# Designing a nanobody against octopus mL53

The target is large ribosomal subunit protein mL53 from octopus, possibly a single domain of it.

Target sequence: MAVTPVHITKQVIKRLSKVNLRPVKRIAFTFNPFVGDVISLRECLFHLNSRKILGTNPKVTMKVDVKSNLCDPVMEVNYNDDTTTLYKTKNLTSLEIIDNFLQNLDSKAVVEESPILTKKSKKRH

Starting nanobody, numbered sequentially along the chain: QVQLVESGGGLVQAGGSLRLSCAASGSISFYDLRGWYRQAPGKQRELVAAIFGNDNPNYADSVKGRFTLSRDNAKNTVYLQMNSLKPEDTAVYYCNVDSMRQYWGQGTQVTVSS

Predicted starting complex, target first:
Amino acid sequence: MAVTPVHITKQVIKRLSKVNLRPVKRIAFTFNPFVGDVISLRECLFHLNSRKILGTNPKVTMKVDVKSNLCDPVMEVNYNDDTTTLYKTKNLTSLEIIDNFLQNLDSKAVVEESPILTKKSKKRH
Amino acid sequence: QVQLVESGGGLVQAGGSLRLSCAASGSISFYDLRGWYRQAPGKQRELVAAIFGNDNPNYADSVKGRFTLSRDNAKNTVYLQMNSLKPEDTAVYYCNVDSMRQYWGQGTQVTVSS
């Protein structure tokens, strides 16, 4: 990576400032800390697992599977709509991963909204 | 800054037990990865056991069923209970706390005689 870790970290924090995990069921992180490039995976793991971000969805589960064998680092997101996105983080920056994740969250937040909830309750505003 | 204090290593006969402790001091998150790694002479450092937050621990295949990792959040301490020890468990055991920055203990020797 040509970009310094400090710049990547600041940009990830900025991107996550308004994140909402409501569409997410589970995020799983798998890695061996002594093989492969795990810097991006670790940044995603620790930035997403903050009190503020976890508070956006108290039901979300985070699974961390630290391996002792050879494996590629993987971040897997399972959404409430039963779809799954897998990030093979070895050759991605944490910023690239987080940008894609946020795009997926935005598209799923629109789908998960229910127009039925707005019809009769609008008159009580 | 985080400081780690390891204890509990030593010499034990095969089949015996030891309990390692790692107390962390300083300001740390409950959402961190803690555990033990070990390094035998001439080998690479390898995972023994790790726990993220209050989740269930992960174990290396070679220690499953024999070692138990537990966490006491009030004391900011993790414990590794090592039962049914074998000579191949002989290594320096390192405590690790990973919370965006990695902190390592100085290591404690565990020697299992046959």

Every structure and binding outcome here comes from computed models of the complex, and none is measured.

## Phenylalanine in place of Tyr31, leucine in place of Met100

Our baseline is the best design so far, at present the starting nanobody. Do these swaps in its CDR1 and CDR3 loops undermine its predicted binding?

Result: No, the variant keeps pace. The binder's Phe31 rests against the target's Asn49 and Leu54, as tyrosine does. Leu100 keeps methionine's contact with the target's Phe46 and adds Glu43, while the binder's Phe52 and Asp98 lose touch with Phe46. These gains and losses may cancel. Neither swap is carried forward.

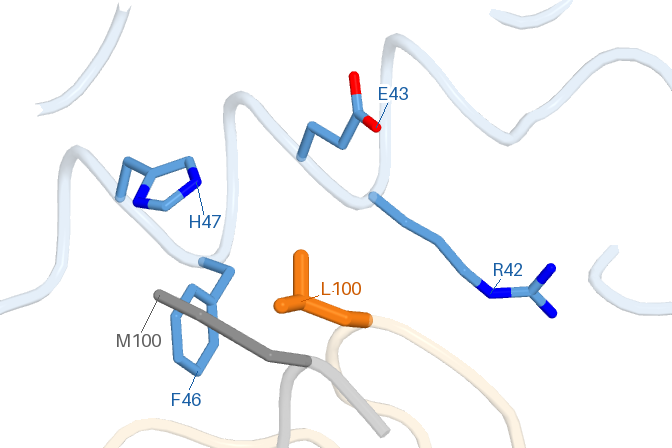
Leucine (orange) in place of Met100 (gray), with the target's Arg42, Glu43, Phe46 and His47 in blue. The close-ups each come from a single predicted structure, whose polar contacts are dashed; only those that persist from model to model count as bonds in the text.

## Leucine in place of Asp32, proline in place of Leu33

Can you tell me whether this pair of CDR1 swaps improves predicted affinity?

Result: No, it drops sharply. In the baseline, Asp32 grazes the target's Phe46 and Leu33 lies against its Val66. The variant has no reliable docked position. Proline may distort the backbone, or the lost charge may matter, but we cannot separate the two. Both swaps are discarded.

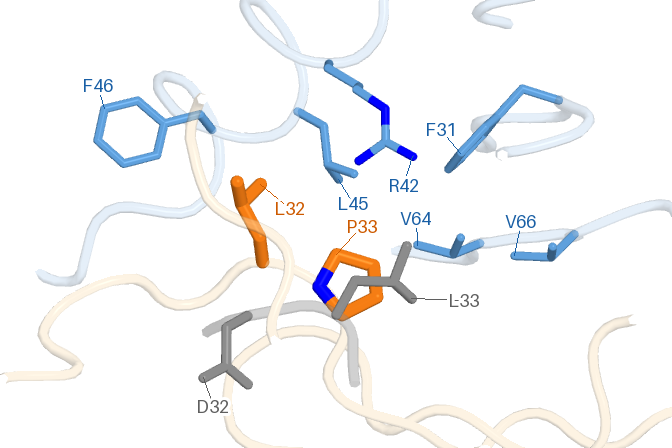
Leucine in place of Asp32 and proline in place of Leu33, with target residues including Phe46, Val64 and Val66.

## Leucine in place of Asn58

So if I put leucine at this CDR2 position, does predicted binding go down?

Result: Yes, a long way. Asn58 touches the target's Asp65 and hydrogen-bonds to the backbone of its Val66. Leucine's side chain cannot make such a bond, and no convincing complex emerges. This strand of the target seems to favor a polar neighbor, and Asn58 stays.

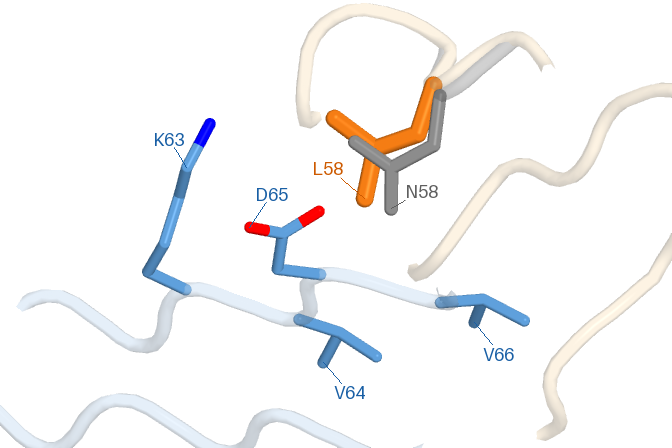
Leucine in place of Asn58 beside target residues Lys63 to Val66, with the variant laid onto the earlier design's pose.

## Histidine in place of Asn54, leucine in place of Met100

Do these swaps, in CDR2 and CDR3, undermine what the baseline does well in the model?

Result: No, they build on it. Neither residue at position 54 holds a steady contact with the target. Leu100 again touches the target's Glu43 and Phe46, and the binder's Phe52 and Asp98 again lose Phe46. Since leucine brought no net gain alongside Phe31, histidine may be helping indirectly, but neither swap is tested alone. Both enter the new baseline.

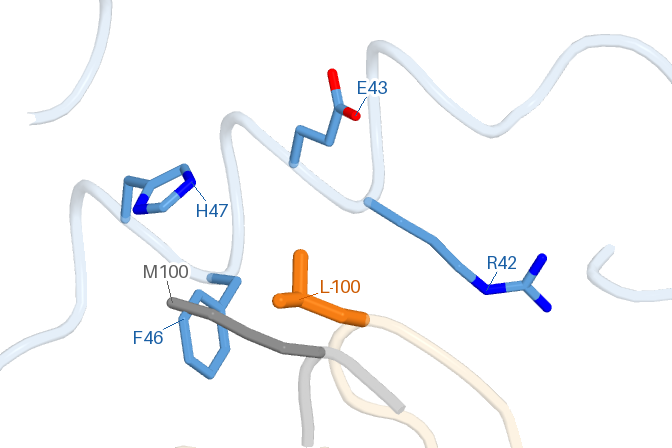
Leucine in place of Met100, with the target's Arg42, Glu43, Phe46 and His47.

## Tyrosine in place of Leu33

Would you say that tyrosine at this CDR1 position improves predicted affinity?

Result: No, it falls steeply. In the current baseline, Leu33 nestles against the target's Phe31, Val64 and Val66, a hydrophobic cluster. With tyrosine, the model finds no dependable binding arrangement. A long, rigid ring tipped with a hydroxyl probably fits poorly where leucine sits comfortably. We keep Leu33.

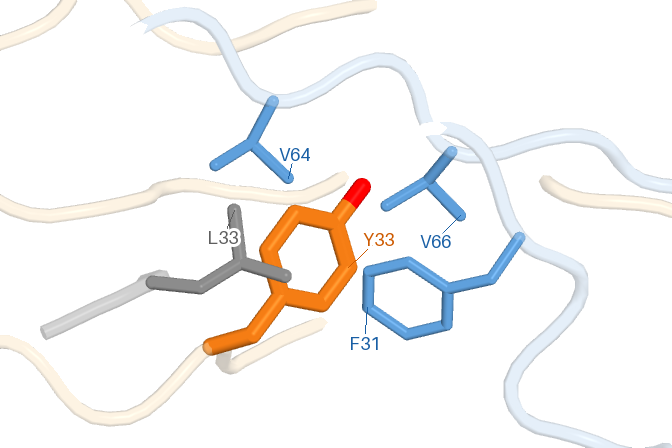
Tyrosine in place of Leu33, with the target's Phe31, Val64 and Val66.

## Glutamate in place of Asp55

If I lengthen this acidic side chain in CDR2, does modelled binding go down?

Result: No, it holds steady. Asp55 lies against the target's Lys63 and forms a salt bridge with it. Glutamate gives up both interactions and touches the target's Met62 instead. That suggests the bridge is replaceable, but with nothing gained, the baseline keeps aspartate.

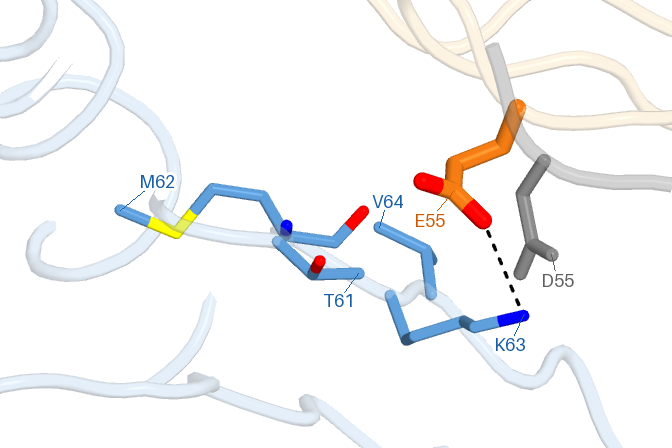
Glutamate in place of Asp55, with the target's Thr61, Met62, Lys63 and Val64.

## Arginine in place of Ser99

Does arginine in CDR3 undermine the baseline's predicted hold on the target?

Result: No, it strengthens it. Ser99 only brushes the target's Arg42 and Phe46, whereas arginine packs properly against Phe46. Its long chain and flat, charged tip are well suited to an aromatic ring, which plausibly explains the gain. Arg99 joins the baseline.

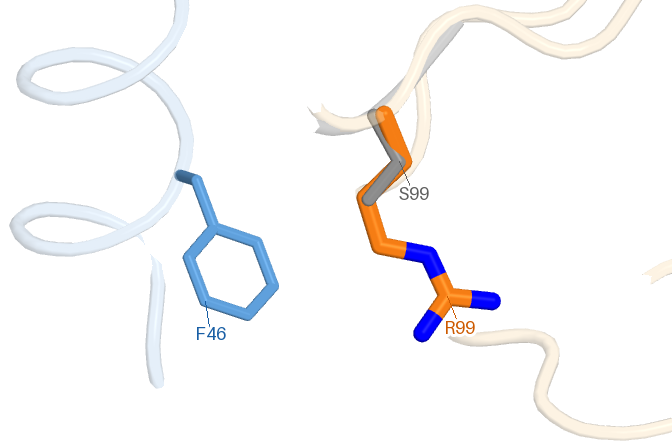
Arginine in place of Ser99, with the target's Phe46.

## Aspartate in place of Asn58

Can you tell me whether exchanging this CDR2 amide for an acid improves predicted affinity?

Result: No, it drops heavily. By now Asn58 makes only glancing contact with the target's Val64 and Val66. Aspartate has nearly the same shape, but it brings a negative charge close to the target's Asp65, and repulsion is the likely cost. Taken with the leucine variant, this points to a need for something polar yet uncharged. Asparagine remains.

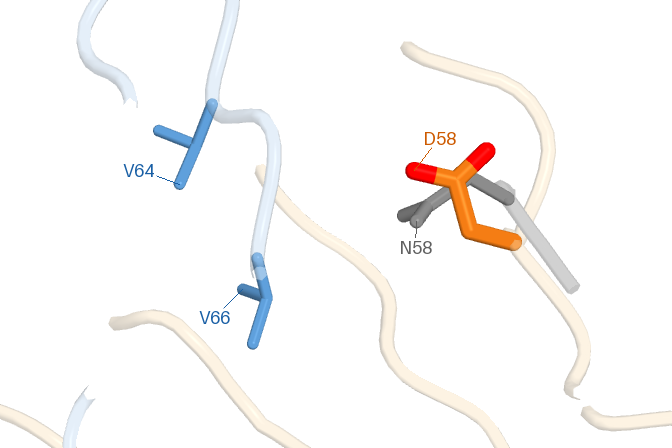
Aspartate in place of Asn58, with the target's Val64 and Val66.

## Glutamine in place of Leu33

So if I introduce glutamine into CDR1, does predicted binding go down?

Result: Yes, drastically. Leucine's contacts with the target's Phe31, Val64 and Val66 give way to a complex that cannot be placed with confidence. Glutamine is closer to leucine in size than tyrosine is, but its amide would find few partners among these side chains. The site appears to need both a suitable shape and a nonpolar surface, so Leu33 stays.

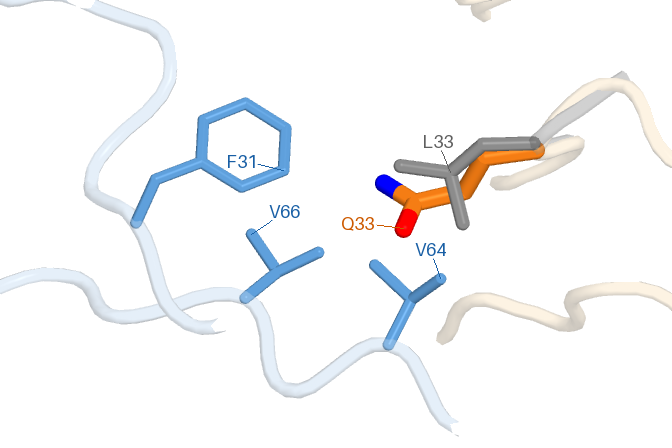
Glutamine in place of Leu33 near the target's Phe31, Val64 and Val66, with the variant laid onto the earlier design's pose.

## Threonine in place of Asp98

Does this CDR3 swap undermine the binding predicted for the baseline?

Result: Yes, it weakens it. Asp98 both touches the target's Arg42 and forms a salt bridge with it. Threonine keeps the contact but has no charge to offer. The backbone of the binder's Leu100 gains a hydrogen bond to Arg42, apparently too little to replace the ion pair. We keep Asp98.

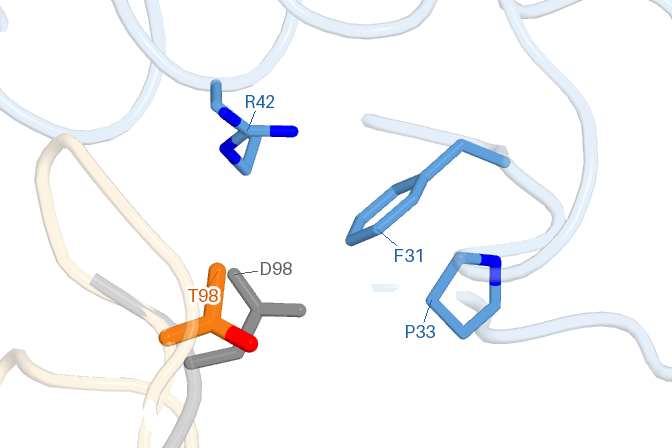
Threonine in place of Asp98, with the target's Phe31, Pro33 and Arg42.

## Lysine in place of Tyr31, tyrosine in place of Asp98

What do you expect of these swaps in CDR1 and CDR3: does predicted affinity improve?

Result: No, it falls a long way. The binder's Tyr31 lies against the target's Asn49 and Leu54, while lysine scarcely reaches Asn49. Tyr98 spreads over the target's Phe31, Pro33 and Arg42 but loses the salt bridge. The binder's Leu100 gains a backbone hydrogen bond to Arg42, and its Asp55 loses the bridge to the target's Lys63. Either swap could be responsible, and neither is kept.

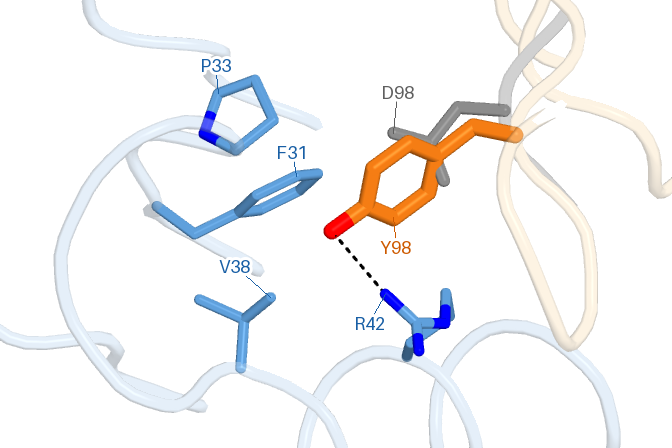
Tyrosine in place of Asp98, with the target's Phe31, Pro33, Val38 and Arg42.

## Isoleucine in place of Phe30

If I exchange this CDR1 ring for a branched side chain, does modelled binding go down?

Result: No, it goes up. Neither phenylalanine nor isoleucine makes a lasting contact with the target, so the contacts do not explain the gain. An effect on the shape of the loop, which also carries the binder's Tyr31 and Leu33, is one possibility. Ile30 becomes part of the baseline.

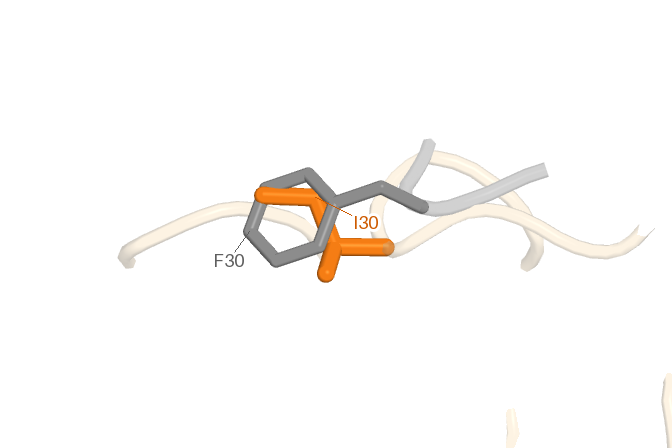
Isoleucine in place of Phe30, with no target residue close enough to draw.

## Methionine in place of Arg34

Does methionine at this CDR1 position undermine the baseline's predicted binding?

Result: Yes, it does. Neither side chain touches the target consistently, so the contacts offer no explanation. Arginine may support the nanobody's own structure or contribute through its charge. The baseline retains Arg34.

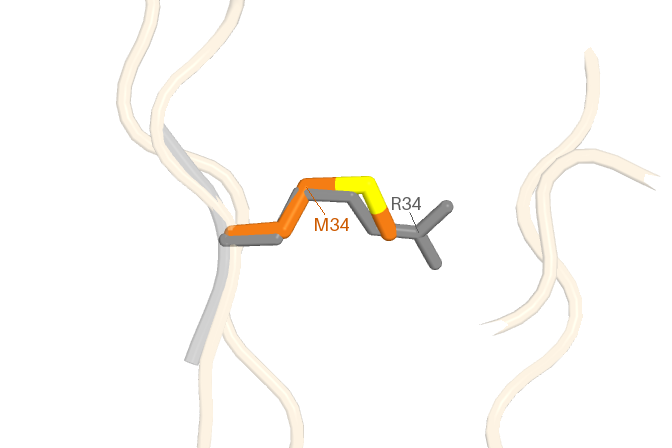
Methionine in place of Arg34, with no target residue near enough to show.

## Leucine in place of Pro57

Can you tell me whether this CDR2 swap improves predicted affinity?

Result: No, it is about the same. Position 57 has no steady target contact either way, but its neighbors rearrange. The binder's Asn56 now touches the target's Lys63, and both Asn56 and Asn58 hydrogen-bond to the backbone of the target's Val64. Meanwhile the binder's Asp55 loses its contact and salt bridge with Lys63, and Leu33 loses the target's Phe31. The trade looks even, and Pro57 stays.

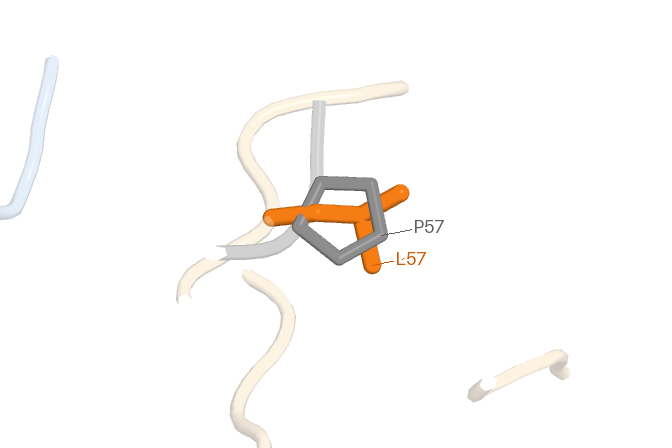
Leucine in place of Pro57, with no target residue close enough to draw.

## Proline in place of Asp55

So if I introduce proline here in CDR2, does predicted binding go down?

Result: Yes, by a large margin. Aspartate's contact and salt bridge with the target's Lys63 disappear, and proline makes no steady contact in return. Yet the Glu55 and Leu57 variants lose that bridge at no evident cost. The likelier problem is that proline constrains the loop while offering no substitute interaction. We keep Asp55.

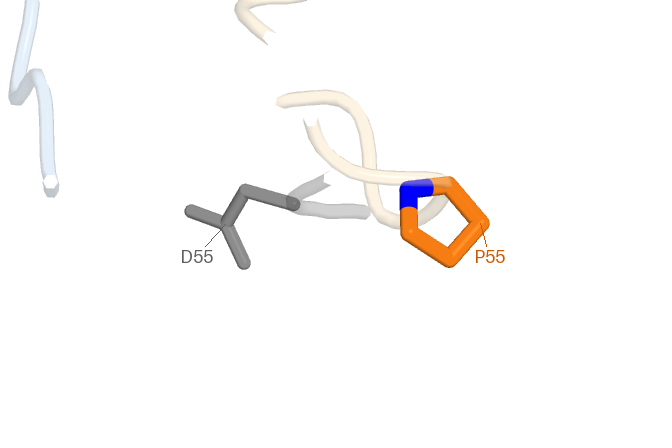
Proline in place of Asp55, with the old binder laid onto the new pose and no target residue close enough to draw.

## Tyrosine in place of Leu100

Does an aromatic ring at this CDR3 position undermine what the baseline achieves in the model?

Result: Yes, predicted binding weakens. Tyrosine keeps leucine's contacts with the target's Glu43 and Phe46 and adds a hydrogen bond to its Thr9. The binder's Gln102 also comes to rest against the target's Arg42. The contacts alone do not account for the loss, although the bulkier ring may sit less comfortably. Leu100 stays.

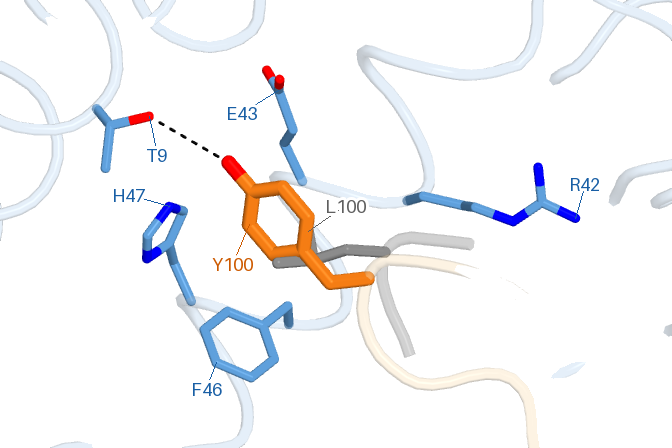
Tyrosine in place of Leu100, with the target's Thr9, Arg42, Glu43, Phe46 and His47.

## Glutamate in place of Leu100

Would you say that an acid at the same position improves predicted affinity?

Result: No, it drops. Glutamate still touches the target's Phe46 but loses Glu43, while the binder's Ala50 picks up a contact with the target's Val66. A negative charge is probably a poor match for an aromatic ring and another glutamate. Together with the tyrosine variant, this suggests a preference for a medium-sized nonpolar side chain, and leucine remains.

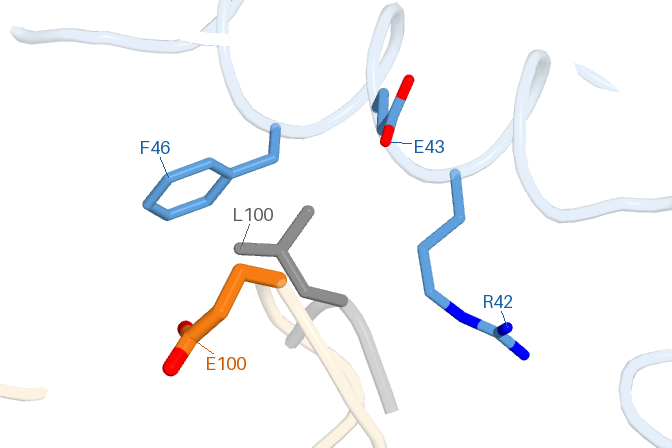
Glutamate in place of Leu100, with the target's Arg42, Glu43 and Phe46.

## Methionine in place of Tyr31

If I put methionine at this CDR1 position, does modelled binding go down?

Result: Yes, severely. Tyrosine rests on the target's Asn49 and Leu54, but with methionine no trustworthy complex forms. Phenylalanine preserves those contacts in its paired variant, whereas lysine largely loses them. A flat aromatic ring therefore seems to matter more than the hydroxyl. The binder keeps Tyr31.

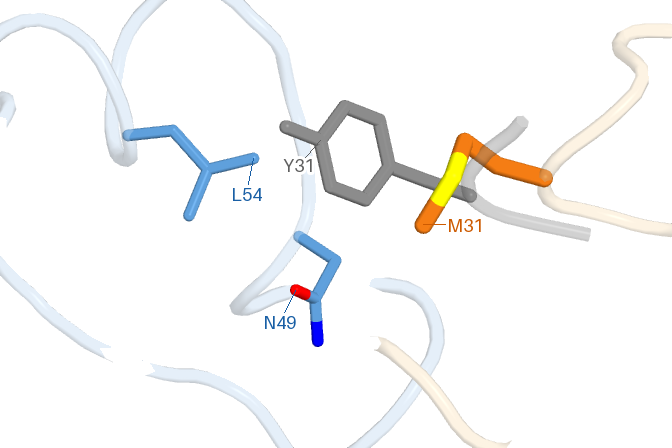
Methionine in place of Tyr31 near the target's Asn49 and Leu54, with the variant laid onto the earlier design's pose.

## Phenylalanine in place of Asp98, glutamine in place of Leu100

Do these two CDR3 swaps undermine the baseline's predicted binding?

Result: Yes, greatly. Phe98 contacts the target's Phe31, Pro33, Arg42 and Leu45 but gives up the salt bridge. Gln100 keeps the target's Phe46, loses Glu43 and hydrogen-bonds to Arg42 through its own backbone. Elsewhere, the binder's Gln102 hydrogen-bonds to the backbone of the target's Pro33, while the binder's Tyr31 and Phe52 both lose the target's Asn49. We cannot divide the blame, though every variant lacking Asp98 fares worse. Neither swap is kept.

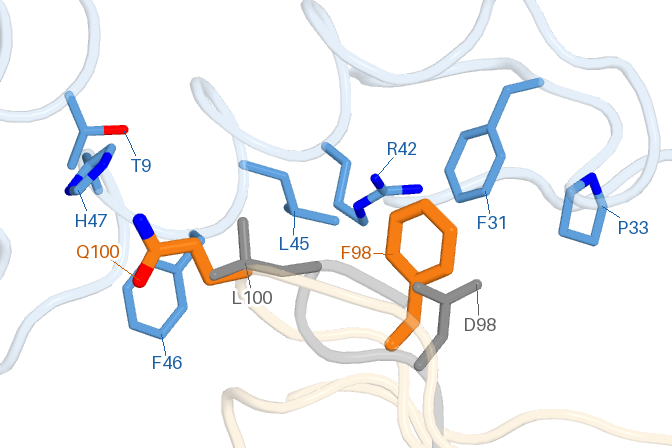
Phenylalanine in place of Asp98 and glutamine in place of Leu100, with target residues including Phe31, Pro33, Arg42, Leu45 and Phe46.

## The design and its target

The best design overall carries isoleucine in place of Phe30, histidine in place of Asn54, arginine in place of Ser99 and leucine in place of Met100. Its interface is modelled with confidence, and it is predicted to bind far better than the starting nanobody.

Final sequence: QVQLVESGGGLVQAGGSLRLSCAASGSISIYDLRGWYRQAPGKQRELVAAIFGHDNPNYADSVKGRFTLSRDNAKNTVYLQMNSLKPEDTAVYYCNVDRLRQYWGQGTQVTVSS

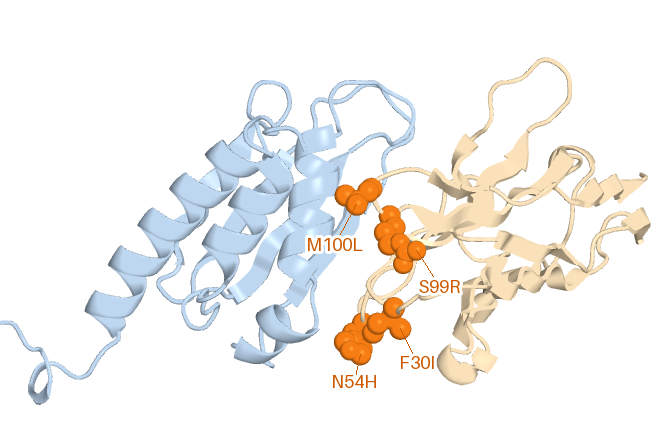
The whole final complex, with the target in pale blue, the binder in pale orange and the side chains that differ from the start as orange spheres.

So what does this target want from a binder? Along its helical surface, the predictions favor an aromatic ring at binder position 31 against the target's Asn49 and Leu54, and aspartate at 98 paired with its Arg42. They also favor arginine at 99 against the target's Phe46, and a medium-sized nonpolar residue at 100 against its Glu43 and Phe46.

On the strands, they favor leucine at binder position 33 against the target's Phe31, Val64 and Val66, and neutral, polar asparagine at 58 near its Asp65. Either acid serves at 55, near the target's Met62 and Lys63. Away from direct contact, isoleucine is preferred at binder position 30 and arginine at 34.

Other contacts are never varied, so their preferences remain open. The binder's Phe52 touches the target's Leu45, Asn49, Met62 and Val64. In the framework, Tyr37, Arg45 and Trp104 gather around the target's Phe34, and Leu47 meets its Val66.

The predictions argue against bulky or polar residues at binder position 33, leucine or an acid at 58, proline at 55, and tyrosine or glutamate at 100. They also discourage giving up the ring at 31 or the charge at 98, even when new contacts appear in exchange.